Substitutions in a minibinder against a Fusobacterium metallopeptidase domain-containing protein

The target is a metallopeptidase domain-containing protein from Fusobacterium.

Target sequence: MKDNINEIIKNIIEFMWKEYGVIIIFSNEKLIEKTQLAFYKSMIIEKREKLDIIKVNLNNINSYKKDLGINETKLFVLLHEIAHFLLLKAKYKQQEIYADLIAYFIIQELIFKENFINIISNILELIDFENFSKIDESISKDLKDISKLFIYKYRKFLKINK

Starting binder sequence: SINDLVSQFADFLILFAILTNTGDDEYLKNILKSAEKEFEKFKKLLEEYGKKNPKSSKEVKKLIKIFEKRLKFVRKKFEERLKKKQ

Here is the predicted structure of the unmutated complex.
Amino acid sequence: MKDNINEIIKNIIEFMWKEYGVIIIFSNEKLIEKTQLAFYKSMIIEKREKLDIIKVNLNNINSYKKDLGINETKLFVLLHEIAHFLLLKAKYKQQEIYADLIAYFIIQELIFKENFINIISNILELIDFENFSKIDESISKDLKDISKLFIYKYRKFLKINK
Amino acid sequence: SINDLVSQFADFLILFAILTNTGDDEYLKNILKSAEKEFEKFKKLLEEYGKKNPKSSKEVKKLIKIFEKRLKFVRKKFEERLKKKQ
Repeated sequence: MKDNINEIIKNIIEFMWKEYGVIIIFSNEKLIEKTQLAFYKSMIIEKREKLDIIKVNLNNINSYKKDLGINETKLFVLLHEIAHFLLLKAKYKQQEIYADLIAYFIIQELIFKENFINIISNILELIDFENFSKIDESISKDLKDISKLFIYKYRKFLKINK
Repeated sequence: SINDLVSQFADFLILFAILTNTGDDEYLKNILKSAEKEFEKFKKLLEEYGKKNPKSSKEVKKLIKIFEKRLKFVRKKFEERLKKKQ
């Protein structure tokens, strides 16, 4: 049983930097908000260059719901924040459930084999099903399209840089 | 494959939760009833997979519980929708 999830996370980190200039940081520092697992932030630095950062809190993930797989949670949380970035690039409305669905769609396309059962069960526990009232069918299609574009570019990156 | 069935059922739960806001009540009722029946067949397949793959047995049991939880949630939301229309 190999831990392919960590390799996928590594590849995603490299892809996000190379394709989009997004910096991904995994940190053990305590966040002020004890339940915050990660965030995405865009800022403007000197010379009007834009800096996009995703920060994932390992400390909070390790202590979050004891029954969840740590690596599976890391992947979903990372993709959830990447989804916020993708929504911004697409000039689409920001909603937590939108980011959750994009992350779900991406994972379905990336991870089909050894860990799939555990990953899907983690995702279904992490998604807040109460938020589905904010989605209709046309929105679901749009989110799937955003996810497919990400997957297409990511797979192309892997072929070139593998 | 078992992964395809897992993906299809997870997709169903998500899609149905979305559709309870906009769909045809009789259509959704029939689909939900059929899905609950098909889940019992799917649960047996998952249990057989867990027996043949002992390293996955714990994850299979966890997934079954989560599917049951989410199916009950979807049923509850559908019933709440029917009450609002009365």

All structures and binding outcomes here are computed predictions, untested by experiment.

1. The first design introduces p.Ile66Lys in binder helix 3, where isoleucine rests against target Ser121, Leu124 and Glu125. The predicted verdict is a loss, and the starting binder remains the incumbent. No reliable bound arrangement emerges. Although lysine could pair with target Glu125, its charge probably suits the surface around Leu124 less well than a hydrophobic side chain does.

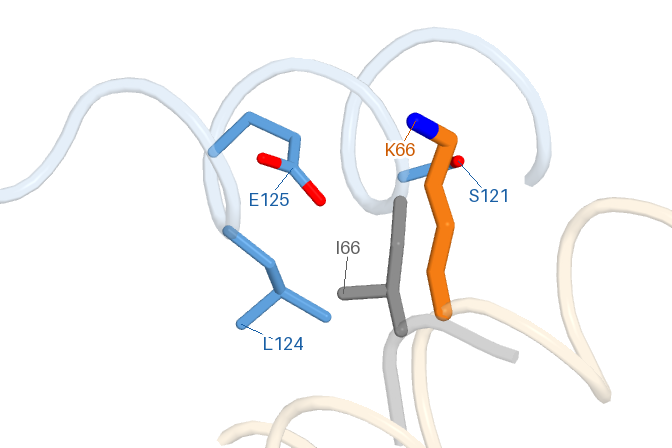
Binder p.Ile66Lys, with the old side chain in gray, the new one in orange and target Ser121, Leu124 and Glu125 in blue. The close-ups each come from a single predicted structure, whose polar contacts are dashed; the text follows the consensus of the predictions, so the two can differ.

2. In helix 1, p.Ala17Asn replaces an alanine that touches target Phe132. Predicted affinity turns out higher, and this design becomes the incumbent. Asn17 hydrogen-bonds to the backbone of target Phe129 and lies against Phe129 and Ser133. Elsewhere, binder Ala10 and Leu13 gain contact with target Leu124 and Phe129, respectively, while binder Val6 loses packing. The amide plausibly anchors the helix through a bond that a methyl group cannot make.

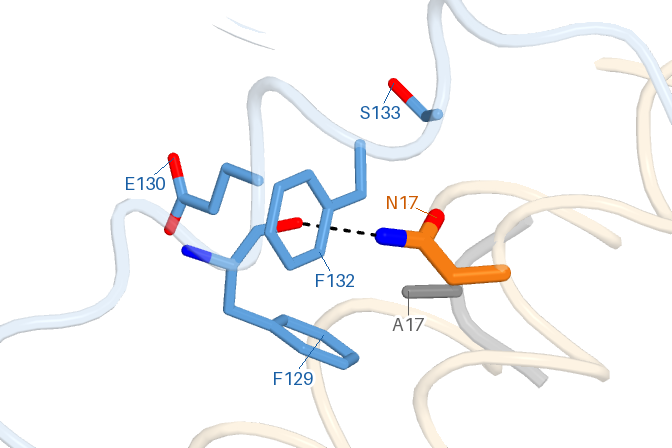
Binder p.Ala17Asn beside target Phe129, Glu130, Phe132 and Ser133.

3. This design combines p.Asn3His in helix 1 with p.Phe73Ile in helix 3. Asn3 hydrogen-bonds to the target backbone at Phe112, Lys113 and Asn115, and Phe73 lies against target Phe129 and Glu130. Carrying both substitutions, the binder is expected to attach far less firmly, so neither is kept. The complex cannot be modelled with confidence, and losing either the amide or the aromatic ring could be responsible.

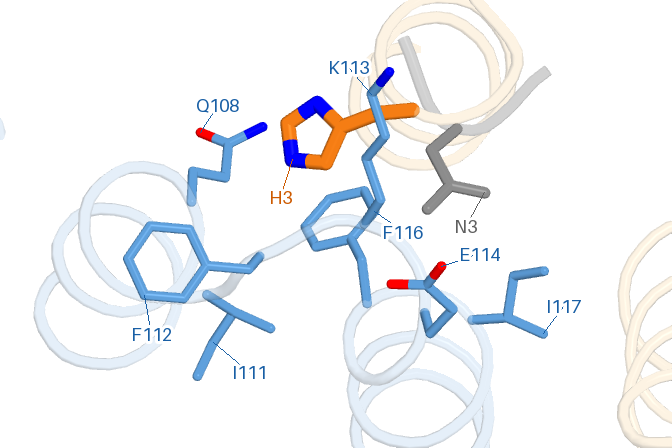
Binder p.Asn3His among target residues including Phe112, Lys113 and Phe116.

4. Here p.Phe73Lys alone replaces the ring that meets target Phe129 and Glu130. Bearing this substitution, the binder is predicted to bind much less strongly than the incumbent, and it is set aside. Its position on the target is uncertain. The result suggests that packing against target Phe129 is worth more than a possible charge pair with Glu130.

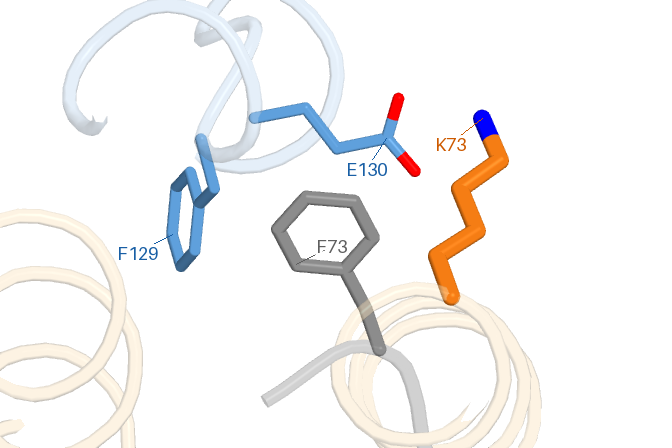
Binder p.Phe73Lys beside target Phe129 and Glu130.

5. The substitutions p.Asn17Trp and p.Ile18His alter neighbors in helix 1. Asn17 bonds to the backbone of target Phe129, and Ile18 touches target Glu137 and Ser140. Against the incumbent, modelled binding is far weaker, and both are dropped. No dependable contacts can be assigned. Tryptophan may crowd the site that the amide fits, but its effect cannot be separated from that of histidine.

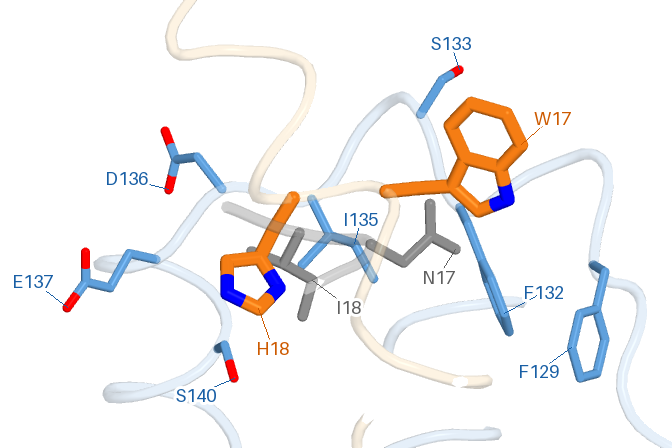
Binder p.Asn17Trp and p.Ile18His near target Phe129, Ser133, Glu137 and Ser140.

6. This design pairs p.Ile14Phe in helix 1 with p.Phe73Asn. Ile14 sits among target Tyr104, Phe129 and Phe132, and binder Phe73 also meets target Phe129. The computed verdict is a large loss, leaving the incumbent in place. The binding geometry is unresolved. Removing the binder's Phe73 ring may be enough, as in design 4, although extra bulk at position 14 could contribute.

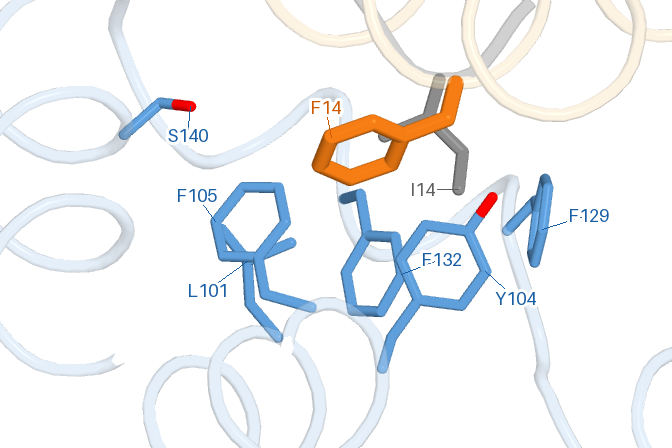
Binder p.Ile14Phe among target residues including Tyr104, Phe129 and Phe132.

7. In helix 1, p.Leu13Asn and p.Leu19Phe replace leucines that touch target Phe129 and Glu137, respectively. Predicted affinity turns out lower, and the pair is discarded. The binder cannot be placed reliably. A short polar side chain would probably cover target Phe129 poorly, but neither substitution is tested alone.

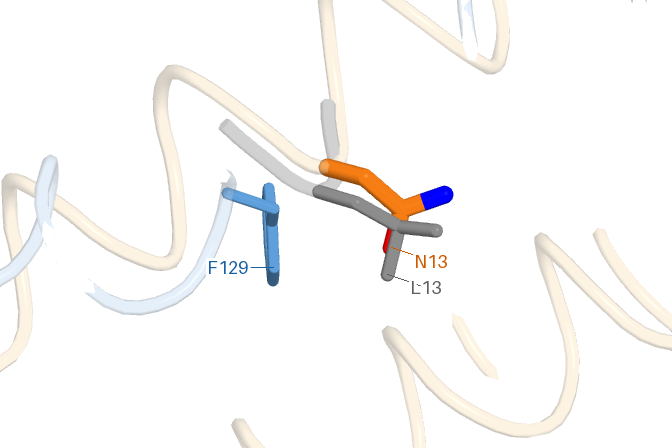
Binder p.Leu13Asn beside target Phe129.

8. The substitution p.Leu13Phe comes with p.Glu59Leu in helix 3. Leu13 contacts target Phe129, while Glu59 touches target Asn118 and hydrogen-bonds to Ser121. Carrying both, the binder is expected to attach far less firmly, so the incumbent stands. With no trustworthy model of the complex, crowding at position 13 and the loss of a polar group at position 59 both remain possible causes.

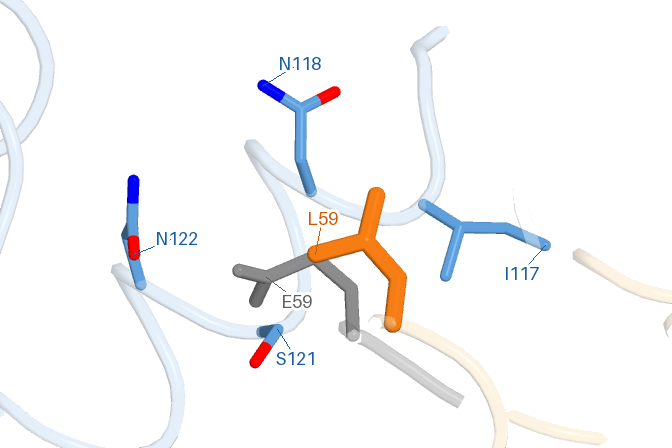
Binder p.Glu59Leu near target Ile117, Asn118, Ser121 and Asn122.

9. This design introduces p.Val6Ile in helix 1 and p.Lys77Arg in helix 3. Val6 only grazes target Ile117 and Ile120, and Lys77 scarcely reaches target Ser133. Bearing these substitutions, the binder is predicted to bind more strongly, and both are carried forward. Ile6 now packs against target Ile117 and Arg77 against target Ser133, although binder Ala10 loses contact with target Leu124. Each replacement adds a little size while keeping similar chemistry, so either may close a gap.

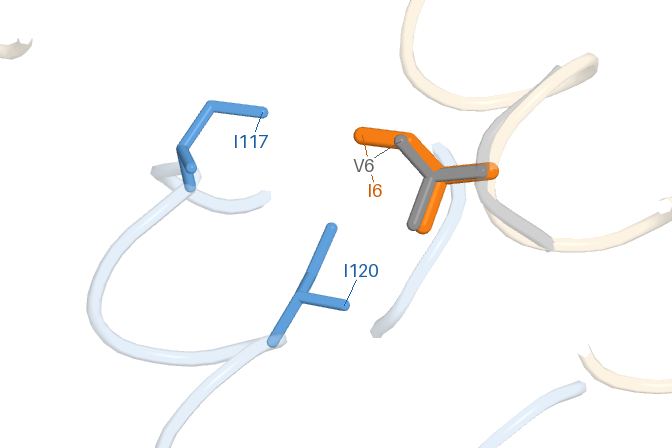
Binder p.Val6Ile beside target Ile117 and Ile120.

10. In helix 3, p.Glu59His accompanies p.Phe73Lys. In the incumbent, Glu59 touches target Asn118, and Phe73 meets target Phe129 and Glu130. By comparison, modelled binding is far weaker, and neither substitution is retained. His59 contacts target Ile117 and Asn118, while Lys73 keeps target Glu130 but loses Phe129. A new salt bridge from binder Arg70 to target Glu130 does not compensate. Given design 4, the missing ring is the likelier cause.

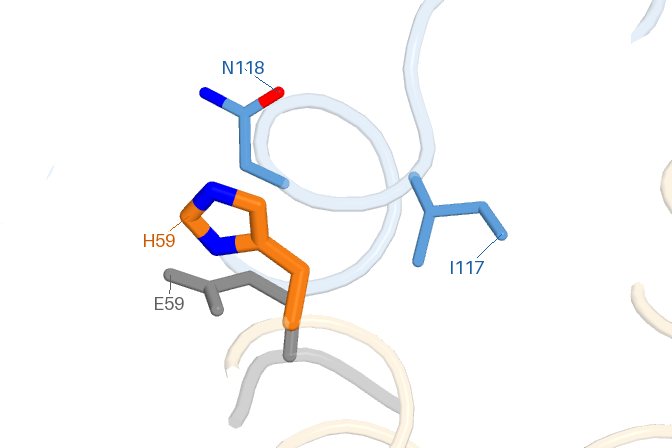
Binder p.Glu59His beside target Ile117 and Asn118.

11. This design combines p.Asp11Thr in helix 1 with p.Ser56Asp in helix 3. Asp11 hydrogen-bonds to target Tyr104 and Gln108, whereas Ser56 has no persistent partner on the target. The predicted verdict is a gain, making this the incumbent. Thr11 gives up target Gln108 but both hydrogen-bonds to and packs against Tyr104. Asp56 reaches target Ile117, and binder Ala10 regains target Leu124. Threonine's hydroxyl and methyl groups may suit the partly polar, partly aromatic tyrosine, though either substitution could supply the benefit.

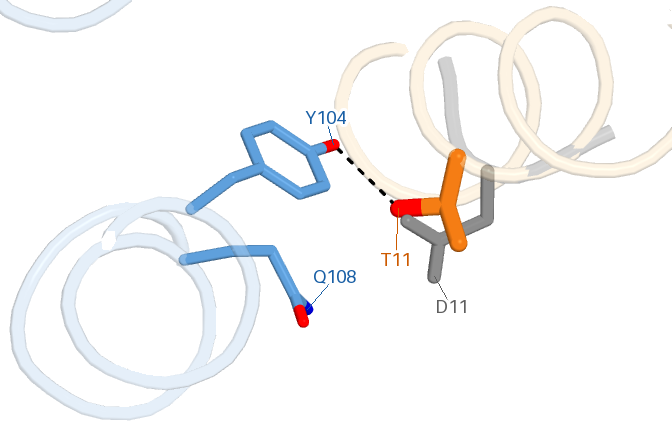
Binder p.Asp11Thr beside target Tyr104 and Gln108.

12. The substitutions p.Leu13Ile and p.Ile14Val alter helix 1 where Leu13 touches target Phe129 and Ile14 touches target Tyr104, Phe129 and Phe132. Computed affinity turns out lower, and the incumbent stays. Both new residues keep the same partners, while binder Asn3 loses contact with target Ile120. The contacts do not clearly explain the decline; a looser fit against the rings is one possibility.

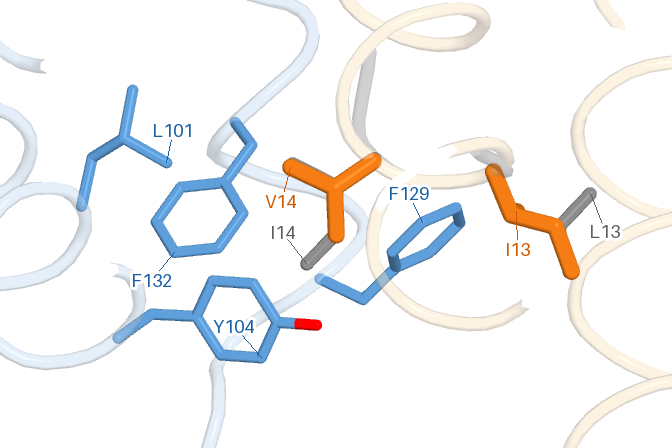
Binder p.Leu13Ile and p.Ile14Val with target Leu101, Tyr104, Phe129 and Phe132.

13. In helix 3, p.Lys69Arg replaces a lysine in marginal contact with target Glu130. Carrying it, the binder is expected to attach about as firmly as before, and the incumbent is retained. Arg69 forms a salt bridge with target Glu125. Such a pair may add little because both charged groups give up favorable interactions with water to form it.

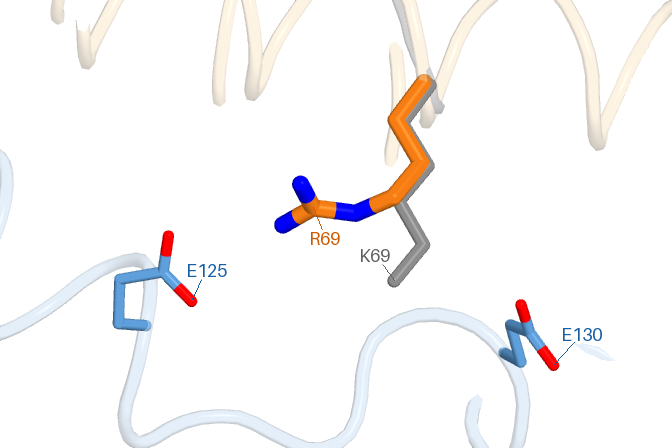
Binder p.Lys69Arg near target Glu125 and Glu130.

14. This design places p.Ser7Ala and p.Ala10Phe in helix 1. Ser7 hydrogen-bonds to target Gln108 and touches Phe112, and Ala10 rests against target Leu124. Bearing both substitutions, the binder is predicted to bind less strongly, and they are dropped. Ala7 keeps target Phe112 but lacks the hydrogen bond, while Phe10 spreads across target Tyr104, Leu124, Ile127 and Phe129. Binder Asn17 and Arg70 lose their bonds to the target backbone, suggesting that the added ring props the surfaces apart.

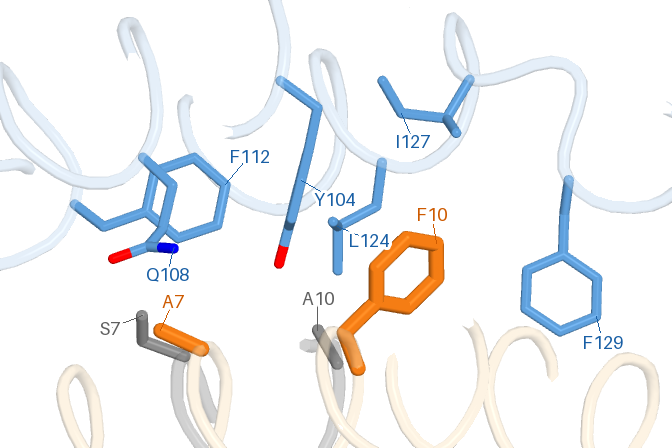
Binder p.Ser7Ala and p.Ala10Phe with target Tyr104, Gln108, Phe112, Leu124, Ile127 and Phe129.

15. Here p.Asn3Gly accompanies p.Ala10Phe. Asn3 bonds to the backbone of target Phe112, Lys113 and Asn115, and Ala10 touches target Leu124. Against the incumbent, modelled binding is far weaker, so neither is kept. Gly3 only brushes target Phe112 and Ile120, Phe10 has the same partners as in design 14, and binder Asn17 again loses its bond to the target backbone. The steeper decline points to a role for the Asn3 amide, although the two designs also differ at position 7.

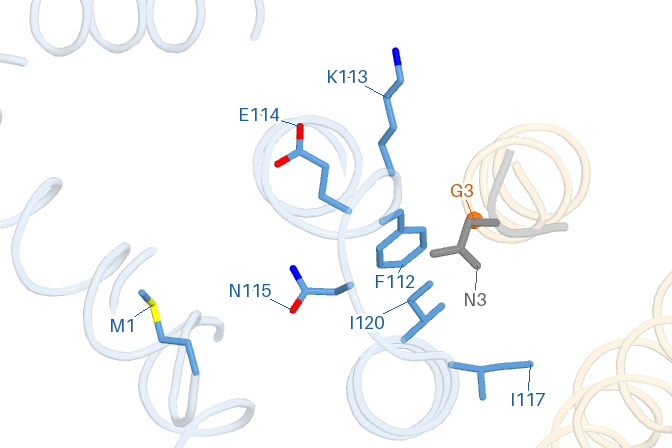
Binder p.Asn3Gly among target residues including Phe112, Lys113, Asn115 and Ile120.

16. In helix 3, p.Ile66Val is paired with p.Arg77Phe. Ile66 now makes only light contact with target Ser121, Leu124 and Glu125, and Arg77 lies against target Ser133. The computed verdict is a large loss, and the incumbent stands. Val66 contacts target Leu124 and Glu125, and Phe77 still meets target Ser133. Binder Asn3 loses its bond to target Asn115, which hints at a shifted fit, but the local contacts do not account for so large an effect.

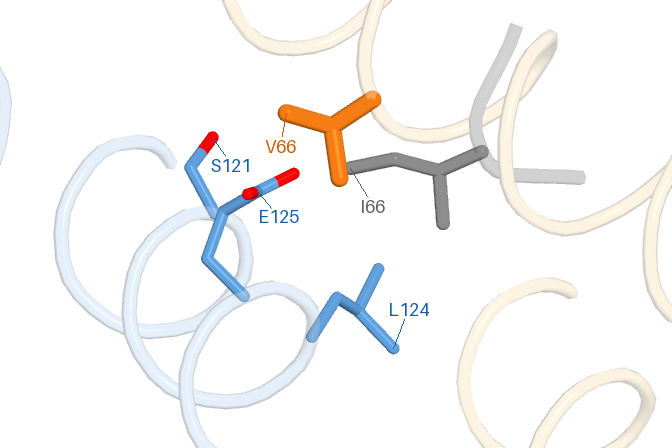
Binder p.Ile66Val beside target Ser121, Leu124 and Glu125.

17. This design combines p.Asn17Pro with p.Glu59Asp. Asn17 bonds to the backbone of target Phe129, while Glu59 touches target Ile117 and Asn118 and bonds to Ser121. Predicted affinity turns out far lower, and both are discarded. Pro17 contacts target Phe132 and Ser133 without a hydrogen bond, and the shorter Asp59 bonds to target Asn118 in place of Ser121. Binder Asn3 also loses its bonds to target Phe112 and Lys113. Proline may distort helix 1 as well as removing the amide, although its effect is not isolated.

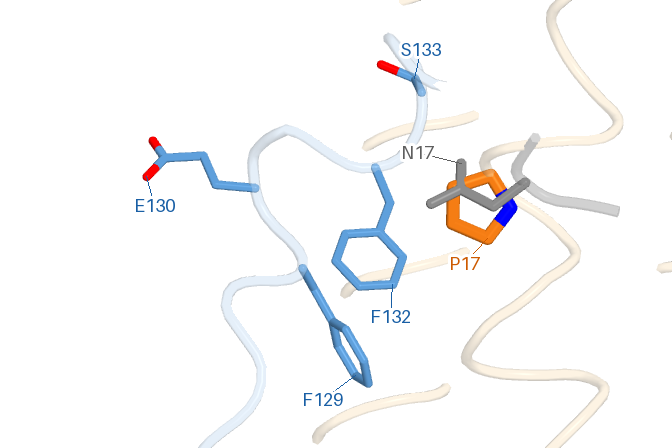
Binder p.Asn17Pro beside target Phe129, Glu130, Phe132 and Ser133.

The best design overall is design 11, which carries p.Val6Ile, p.Asp11Thr, p.Ala17Asn, p.Ser56Asp and p.Lys77Arg. It is predicted to bind far better than the starting binder, and its interface is modelled with confidence.

Final binder sequence: SINDLISQFATFLILFNILTNTGDDEYLKNILKSAEKEFEKFKKLLEEYGKKNPKDSKEVKKLIKIFEKRLKFVRKRFEERLKKKQ

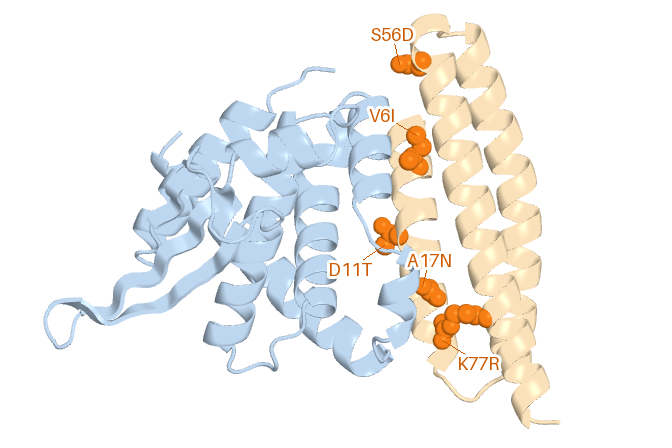
The final complex, with the target in pale blue, the binder in pale orange and side chains that differ from the start as orange spheres.

Against this target, the predictions favor close hydrophobic packing from binder helices 1 and 3, secured by hydrogen bonds to the target backbone. Binder Leu13, Ile14, Phe73 and Val74 gather around target Phe129, and every tested replacement of the Phe73 ring accompanies a large predicted loss. Binder Asn3 bonds to the backbone of target Phe112, Lys113 and Asn115, while binder Asn17 and Arg70 bond to that of target Phe129 and Leu124, respectively. Single substitutions give the clearest support for asparagine at binder position 17, phenylalanine at 73 and isoleucine over lysine at 66.

Paired substitutions give less direct support for modestly larger side chains at binder positions 6 and 77 (isoleucine and arginine), for threonine at 11 together with aspartate at 56, and for keeping glutamate at 59. The predictions disfavor lysine at 66 or 73 and, again from paired changes, a bulky ring at 10, tryptophan or proline at 17, reshaped side chains at 13 and 14, and removal of the amide at 3. An added salt bridge or broader packing does not by itself ensure a predicted gain, particularly when bonds to the target backbone are lost in exchange.